# Editing a nanobody against a cyanobacterial ferredoxin

The target was Ferredoxin-1 from Cyanobacteriota, a member of a family of small iron-sulfur electron carriers.

Target sequence: MTVYQVRLINEAQGLDCTIPVPDDQYILDIAKDNGIRLPSGCEQGDCSVCVAKLLNGQVDQREQKFLRPAEIALGYTVTCVAYPRSDCTLYTHQEQVLYQSSLYHQPNSD

The binder was a 121-residue nanobody, numbered sequentially here, as is the target.

Starting nanobody sequence: QVQLQESGGGLVQAGGSLRLSCAASGRSFYPTFAGWYRQAPGKERELVATINVQDITAYADSVRGRFTIARDNAKNTVYLQMNSLNPEDTAVYYCNAQIFEEERGTLEDYWGQGTQVTVSS

Predicted starting complex, target first:
Amino acid sequence: MTVYQVRLINEAQGLDCTIPVPDDQYILDIAKDNGIRLPSGCEQGDCSVCVAKLLNGQVDQREQKFLRPAEIALGYTVTCVAYPRSDCTLYTHQEQVLYQSSLYHQPNSD
Amino acid sequence: QVQLQESGGGLVQAGGSLRLSCAASGRSFYPTFAGWYRQAPGKERELVATINVQDITAYADSVRGRFTIARDNAKNTVYLQMNSLNPEDTAVYYCNAQIFEEERGTLEDYWGQGTQVTVSS
């Protein structure tokens, strides 16, 4: 078992902290255990409420059932079923951003 | 400040190949996301290929199997290898990268100015 340092950031939420997450634990669960308030919903990888964007590092979210391949390639991460596989940084509170980019399926135009 | 610069565009015959490069200059360049978009005259800009920090890629259906995106972080460069080009691939190709700006705590989009790709029959 390896413990990775997972940084959780969202400036609009006043969030910038780093938590130790074992590689066999979900990032969202450990965040909650550390008293960090993150959005949560189904917690089974089946919805978008807990979605964040991976800025750096590696995660394993093989259990997720909501994101399409293109959304995963854009860096979206379902934190309720994501394991860290390196030290990593996640930009939290990305559900609304996900829906905006999904609905467009276009380049960012402003 | 990061500036993106595309190169490698031009005129090519159908069936030919081109390799586009997108290089960043300025401070450290570790994009959380990089991609290529294209815009043909009279059409909306569309996503062509993307690559994230885990090297997971996605492609538009119209280019899958013909185009390959790759990243070389040591050179601060993202590539788009375009094979088996056809006239429908004619467009201005734009490089895009998202970079987390630590000082501001924000995820910022950067765009290149675009490079023309023209495929003749």

The site spanned a strand surface bearing the target's Arg7, Ile9, Lys53, Leu54, Leu55 and Tyr91, and a neighboring helix containing Ala70, Ile72, Ala73 and Leu74. The nanobody's CDR3 lay over the strands, while CDR1 and CDR2 reached both the helix and the stretch around target Leu55. Every structure and outcome below reflects how a prediction model saw the interface, and nothing was measured at the bench. Each candidate was made from, and compared with, the best design so far, called the parent.

## Ile56→Phe

In CDR2, Ile56 rested against the target's helical Ile72 and Ala73. With phenylalanine there, computed binding stayed about level. The ring kept only the Ile72 contact, so extra hydrophobic bulk apparently offered no advantage. The edit was dropped.

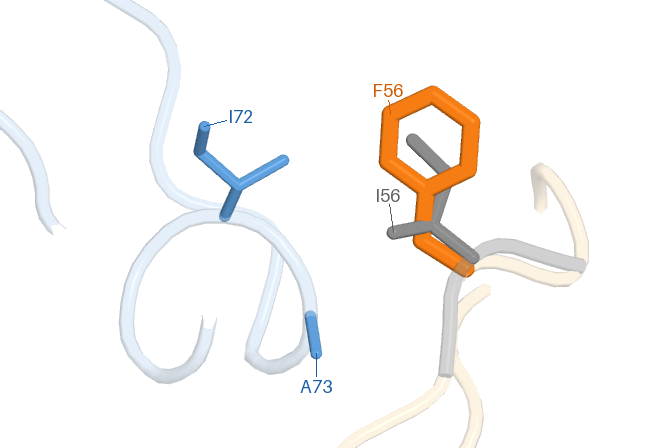
Ile56→Phe beside target Ile72 and Ala73, with the old side chain gray, the new one orange and target residues blue. The close-ups each come from a single predicted structure, whose polar contacts are dashed; the description keeps to bonds found in a majority of the models.

## Phe100→Asn + Asp109→Gln

Both edits fell in CDR3, where Phe100 packed against target Ile9, Leu55 and Tyr91, and Asp109 had no consistent contact. The pair was predicted to impair binding severely and was rejected. No reliable pose emerged. Putting a small polar amide on a hydrophobic patch was the likelier cause, although the edits were not tested separately.

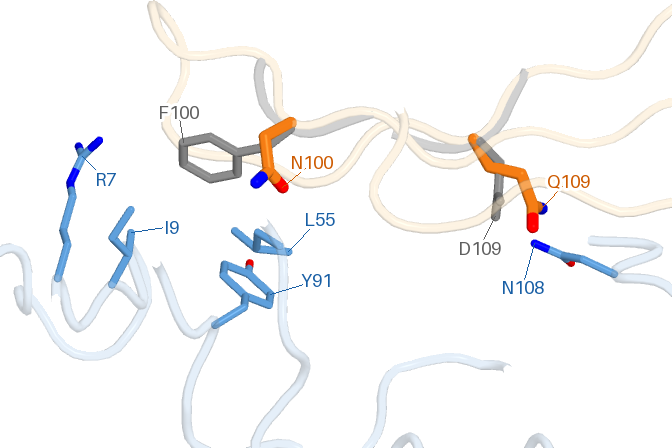
Phe100→Asn + Asp109→Gln, overlaid on the parent's pose, near target Arg7, Ile9, Leu55 and Tyr91.

## Leu107→Ile

The CDR3 residue Leu107 lay against target Lys53, Leu55 and Tyr91. Its isomer left the modelled interaction essentially unchanged. Ile107 held Leu55 and Tyr91 but not Lys53, and the backbone of binder Gly105 gained a hydrogen bond to Tyr91. Either branching pattern seemed to suit this nonpolar surface, and the parent stayed.

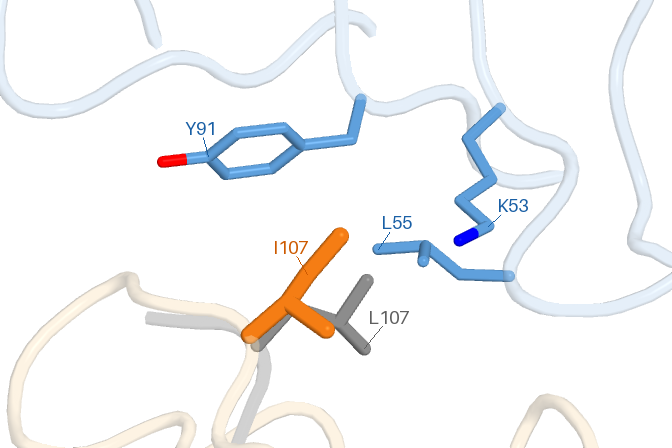
Leu107→Ile with target Lys53, Leu55 and Tyr91.

## Thr106→Asn

Next door in CDR3, Thr106 leaned on target Glu11. The asparagine candidate was comparable by the score and was not kept. Asn106 only grazed Tyr91. Elsewhere, binder Phe33 picked up target Lys53 and Gly75, and binder Asn52 made a backbone-to-backbone hydrogen bond with Ala73, with no net benefit.

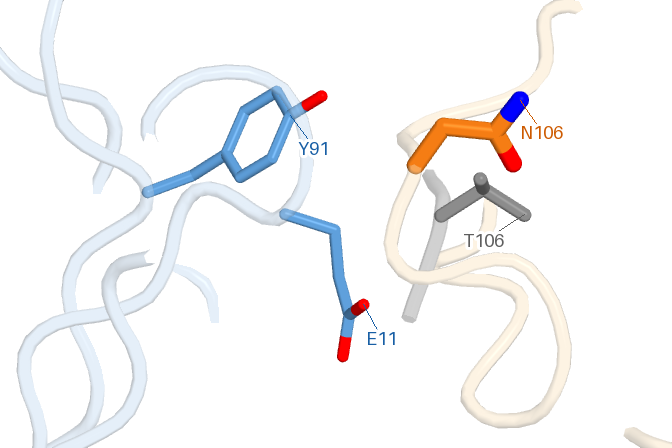
Thr106→Asn with target Glu11 and Tyr91.

## Phe100→Leu + Leu107→Met

These two CDR3 residues shared target Leu55 and Tyr91, with Phe100 also reaching Ile9 and Leu107 reaching Lys53. Computed binding went down sharply, and the candidate was discarded. The model could not place it with confidence. Since both replacements were hydrophobic, the patch probably needed a particular shape, perhaps the broad ring at position 100, though methionine may have shared the blame.

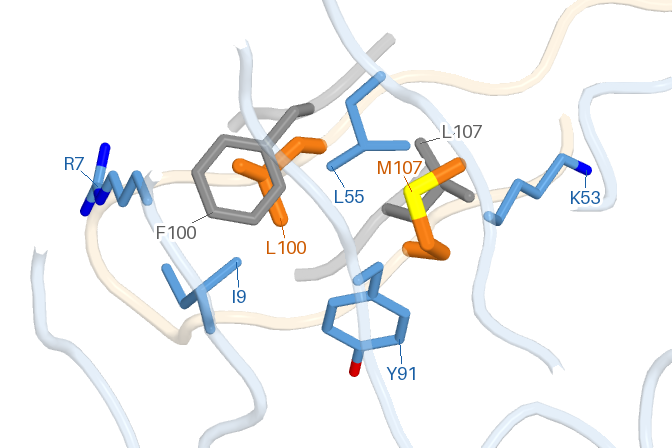
Phe100→Leu + Leu107→Met with target Ile9, Lys53, Leu55 and Tyr91.

## Thr32→Ser

In CDR1, Thr32 sat against target Leu55. Removing its methyl group was predicted to improve binding, and this candidate became the parent. Ser32 still packed on Leu55 and now hydrogen-bonded to its backbone. Binder Phe33 also gained contact with target Lys53, and binder Thr50 with Ala73. The smaller side chain may have let the loop settle closer to the strand.

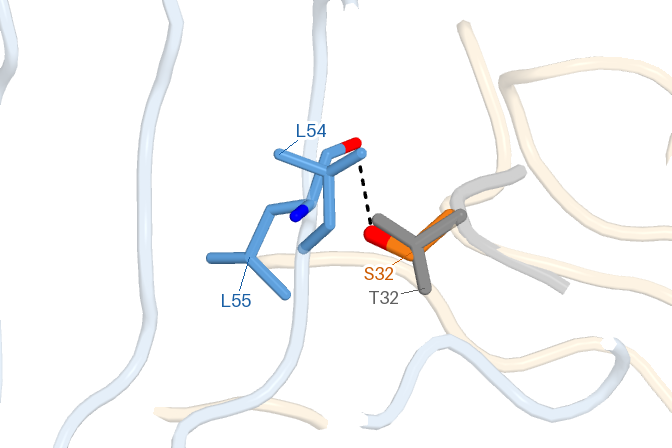
Thr32→Ser with target Leu54 and Leu55.

## Leu107→Pro

In the new parent, Leu107 of CDR3 touched target Leu55 and Tyr91. Proline was expected to leave affinity much as it was. It kept both contacts, suggesting that a compact nonpolar residue sufficed here. Binder Ser32 lost its hydrogen bond to Leu55, a hint that this bond alone had not explained serine's advantage. The edit was not adopted.

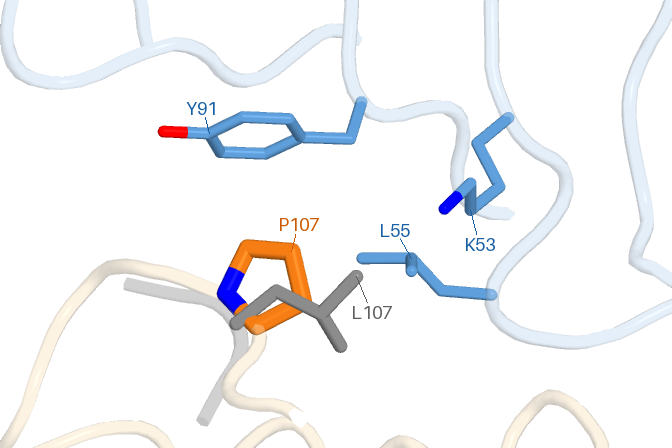
Leu107→Pro with target Lys53, Leu55 and Tyr91.

## Ile51→Phe

Ile51 in CDR2 made only glancing contact with target Ala73. The modelled interaction was neither stronger nor weaker with phenylalanine, so isoleucine remained. The ring was just as marginal, evidently adding no useful packing against the helix.

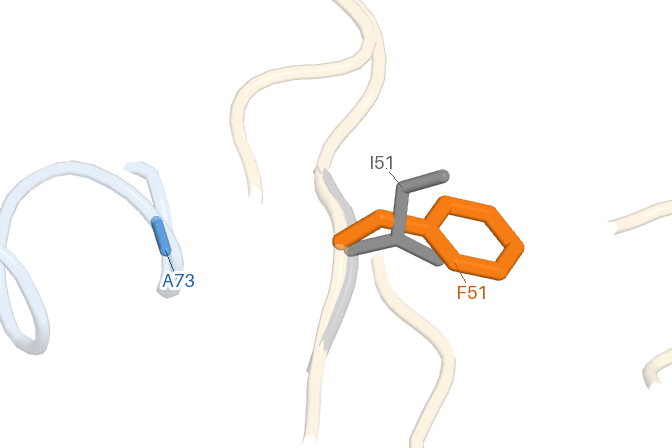
Ile51→Phe with target Ala73.

## Ser32→Asp

Ser32 in CDR1 packed on target Leu55 and hydrogen-bonded to its backbone. Aspartate was expected to reduce affinity and was rejected. Asp32 hardly reached Leu55, and the disturbance spread to CDR2: Asn52 lost its hydrogen bond to target Ile72 and its packing on Ala73, while Val53 lost Leu54. A carboxylate is costly to bury and cannot donate a hydrogen bond to a backbone carbonyl, which probably made it a poor fit.

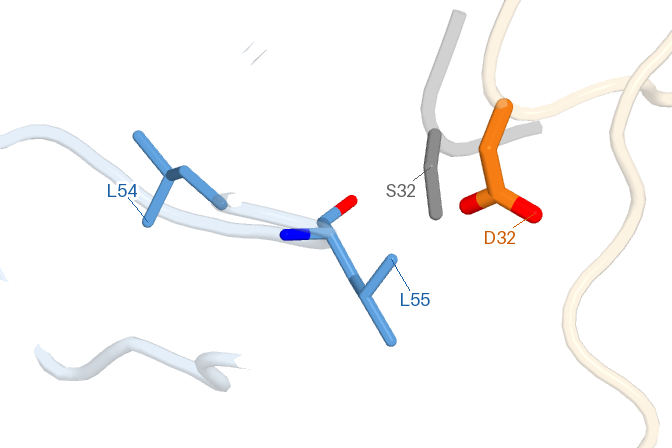
Ser32→Asp with target Leu54 and Leu55.

## Glu102→Leu

Glu102 of CDR3 formed a salt bridge with target Arg7, and in the starting design it had also lain near the like-charged Asp16. The leucine candidate was far inferior by the score and was dropped. It had no dependable pose. Losing the charge pair with Arg7 likely outweighed any relief from repulsion.

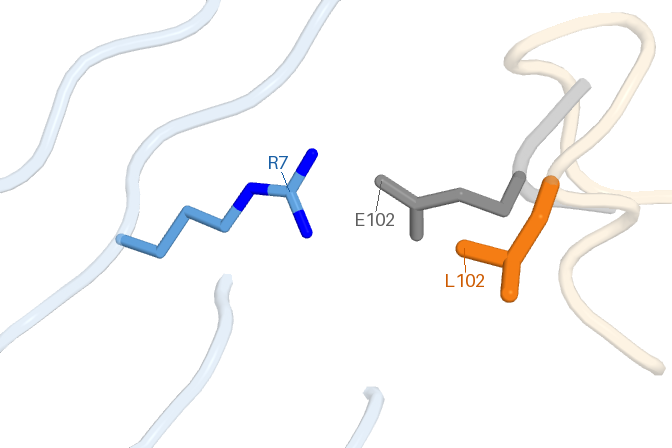
Glu102→Leu with target Arg7.

## Tyr30→Asn

Tyr30 in CDR1 had no persistent contact with the target. Computed binding held steady with asparagine, which found no partner either. The position seemed peripheral in this parent, and tyrosine stayed.

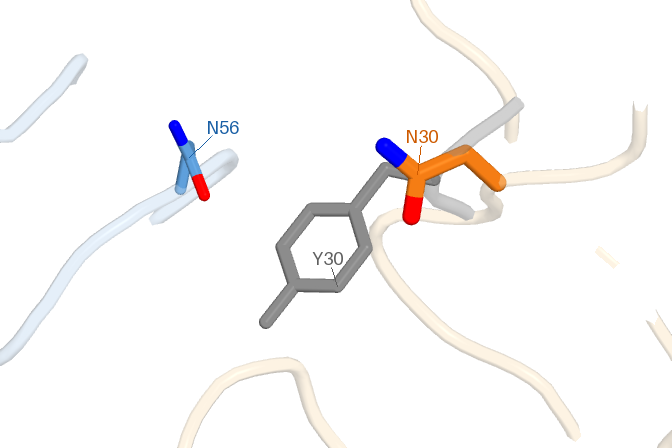
Tyr30→Asn near target Asn56.

## Tyr30→Lys + Asn52→Ile

While Tyr30 in CDR1 was unengaged, Asn52 in CDR2 hydrogen-bonded to the backbone of target Ile72 and packed on Ala73. The modelled interaction got weaker, and neither edit was kept. The nanobody took a different pose, with Ile52 against target Ile9 and Lys30 still free. Isoleucine's side chain cannot hydrogen-bond, so losing an anchor on the helix was a plausible cause, though it was not isolated.

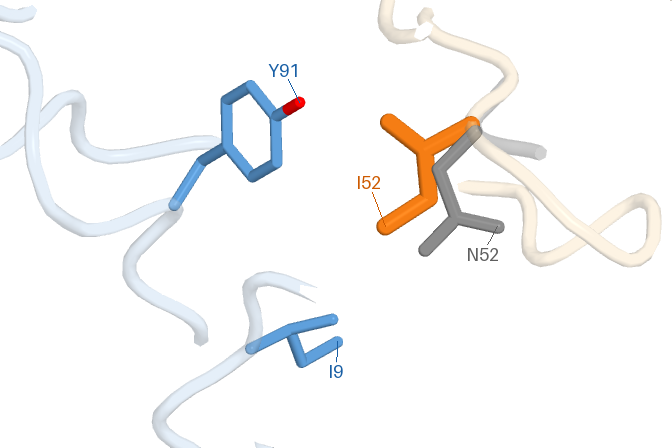
Asn52→Ile near target Ile9 and Tyr91, with the parent overlaid on the candidate's pose.

## Phe33→Pro + Thr57→Arg

Phe33 in CDR1 lay against target Lys53 and Leu74, whereas Thr57 in CDR2 just brushed Ala73. The pair made no clear difference to predicted binding and was set aside. Pro33 only skimmed Leu54 and Leu74, and Arg57 remained marginal. Binder Asn52 gained a backbone-to-backbone bond with Ala73, while Ser32 lost hold of Leu55. The ring at position 33 therefore looked dispensable.

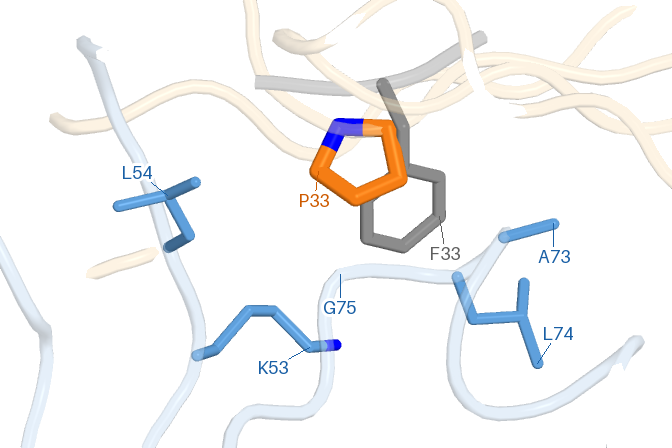
Phe33→Pro with target Lys53, Leu54, Ala73, Leu74 and Gly75.

## Pro31→Ile + Gly105→Leu

Pro31 in CDR1 had no stable contact, and Gly105 in CDR3 lightly touched target Ile9, Glu11 and Tyr91. Computed binding went up, and both edits entered the parent. Leu105 packed on Glu11 and hydrogen-bonded through its backbone to Tyr91, while Ile31 grazed Leu55.

Binder Ser32 switched its hydrogen bond from the backbone of Leu55 to that of Leu54, and Asn52 gained one to Ala73's backbone. Phe33 lost Lys53 and Thr50 lost Ala73. Added packing from leucine or a freer CDR1 without proline could each have helped, and neither was tested alone.

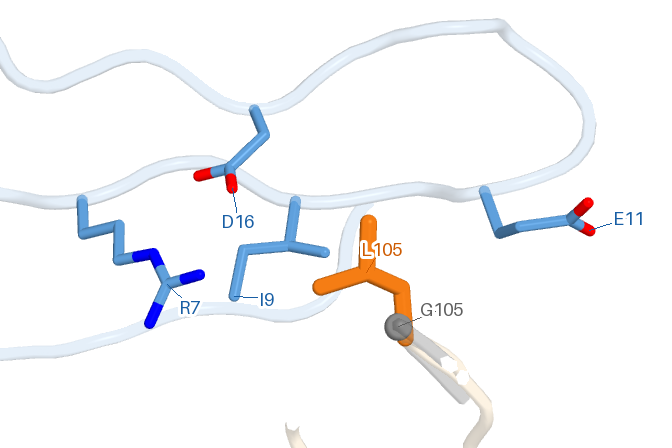
Gly105→Leu with target Arg7, Ile9, Glu11 and Asp16.

## Val53→Ser + Glu102→Leu

Val53 in CDR2 covered target Leu54, Leu55 and Asn56, and Glu102 in CDR3 paired with Arg7. Together the edits were predicted to impair binding, and they were rejected. Ser53 and Leu102 kept only faint contact with those partners. Binder Thr50 lost Leu74 and Phe100 lost Tyr91, while Tyr30 found target Thr89 and Ser32's bond returned to Leu55. Losing both nonpolar packing and the salt bridge probably hurt, but the contacts did not explain why the drop was milder than for Glu102→Leu alone in the earlier parent.

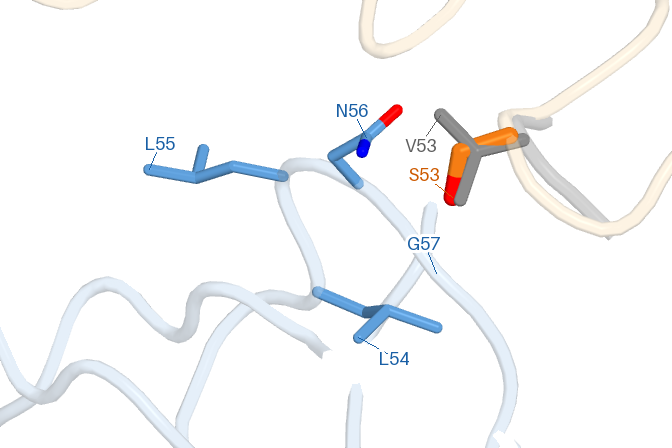
Val53→Ser with target Leu54, Leu55, Asn56 and Gly57.

## Phe33→Ser

By this point, Phe33 in CDR1 packed only on target Leu74. Serine was expected to enhance affinity greatly and was carried forward. Ser33 kept that packing and added a hydrogen bond to Leu74's backbone. Binder Ser32 now reached Lys53, Thr50 regained Ala73, and Asn52's bond with Ala73 became backbone-to-backbone. Removing the ring probably allowed a closer approach, but since proline had brought no gain in its paired test, the hydroxyl likely mattered too.

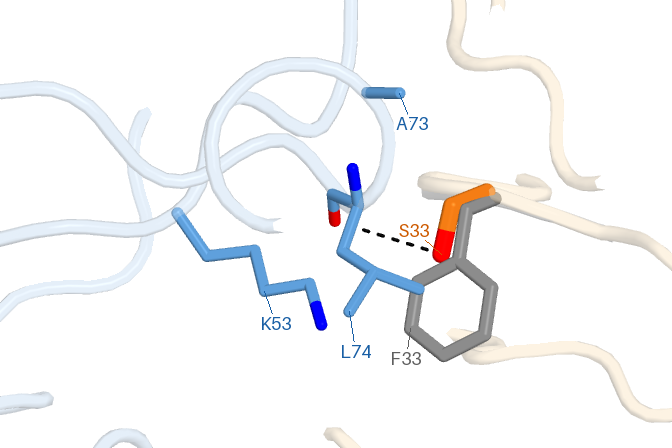
Phe33→Ser with target Lys53, Ala73 and Leu74.

## Glu102→Asp

This edit shortened the CDR3 side chain that paired with target Arg7 by one methylene. The candidate was inferior by the score, so glutamate stayed. Asp102 still formed the salt bridge, leaving the loss unexplained by contacts alone. The shorter reach may have made the pairing less favorable.

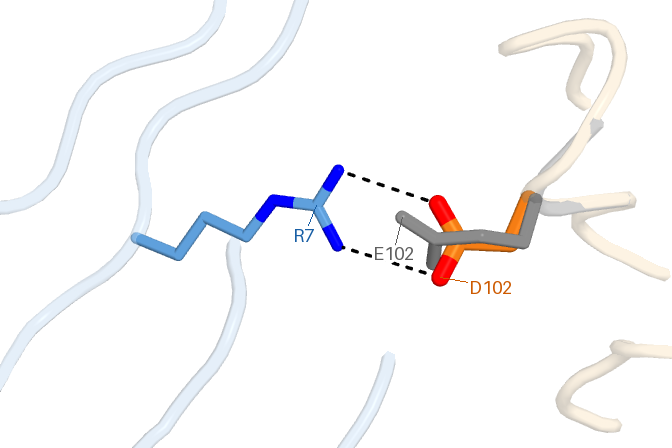
Glu102→Asp with target Arg7.

## Thr106→Lys

Thr106 in CDR3 now had just a slight contact with target Tyr91. Lysine left computed binding about the same and was not retained. Lys106 formed a salt bridge with target Glu11, while binder Gln54 lost a hydrogen bond to Gln58. The changes may have offset each other, or the new charge pair may have been worth little in competition with water.

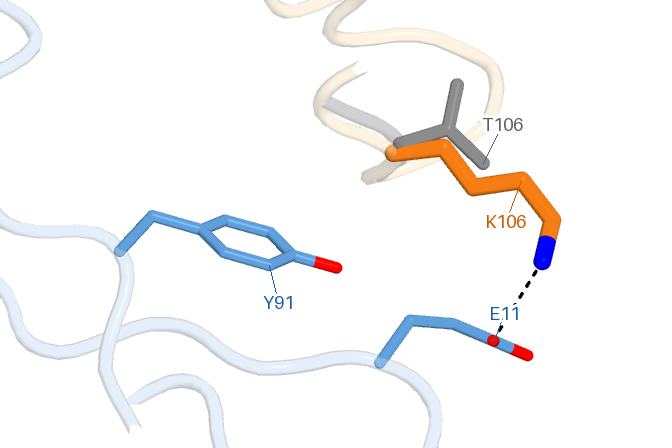
Thr106→Lys with target Glu11 and Tyr91.

## Ser33→Val + Val53→Leu

Ser33 in CDR1 packed on target Leu74 and bonded to its backbone, while Val53 in CDR2 rested on Leu54, Leu55 and Asn56. The modelled interaction got much weaker, and the parent stood. No trustworthy pose was found. Valine removed the hydroxyl and leucine may have crowded a close fit, but their shares could not be separated.

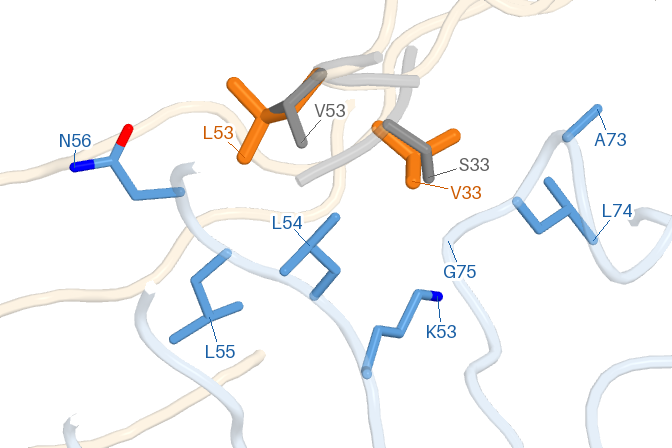
Ser33→Val + Val53→Leu with target Leu54, Leu55, Asn56 and Leu74.

## The best design and what this target wants

The best design carried Pro31→Ile + Thr32→Ser + Phe33→Ser + Gly105→Leu. It was far superior to the start by the score, with a confidently predicted interface.

Final nanobody sequence: QVQLQESGGGLVQAGGSLRLSCAASGRSFYISSAGWYRQAPGKERELVATINVQDITAYADSVRGRFTIARDNAKNTVYLQMNSLNPEDTAVYYCNAQIFEEERLTLEDYWGQGTQVTVSS

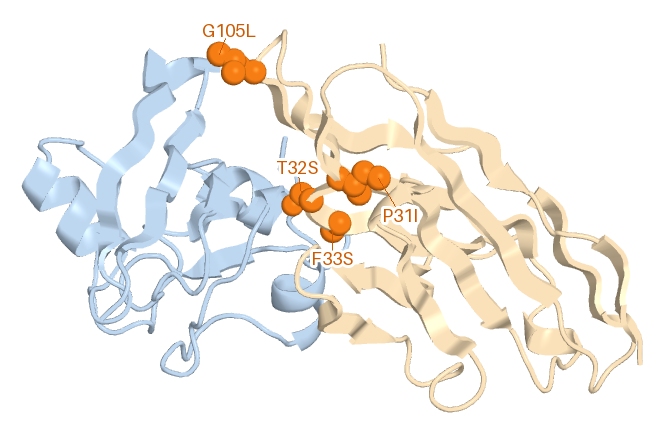
The final complex, with the target pale blue, the nanobody pale orange and side chains that differ from the start as orange spheres.

In CDR1, the predictions favored small hydroxyl side chains at positions 32 and 33, able to hydrogen-bond to the target backbone at Leu54 and Leu74. In CDR2, they favored keeping Asn52 against the helix at target Ile72 and Ala73, and a compact nonpolar Val53 on Leu54 through Asn56, although both were changed only in paired edits. Binder Thr50, Gln54, Ala58 and Gln98 supplied further contacts but went untested.

In CDR3, the predictions favored a full-length glutamate at 102 for target Arg7 and, again from paired edits, an aromatic Phe100 over Ile9, Leu55 and Tyr91. Position 107 accepted leucine, isoleucine or proline, and Leu105 against target Glu11 was favored together with Ile31.

The predictions argued against aspartate or threonine at 32, a bulky ring at 33, shortening or neutralizing Glu102, and giving up Phe100. The single edits tried at binder positions 30, 51, 56 and 106 offered no computed gain, even when one added a salt bridge.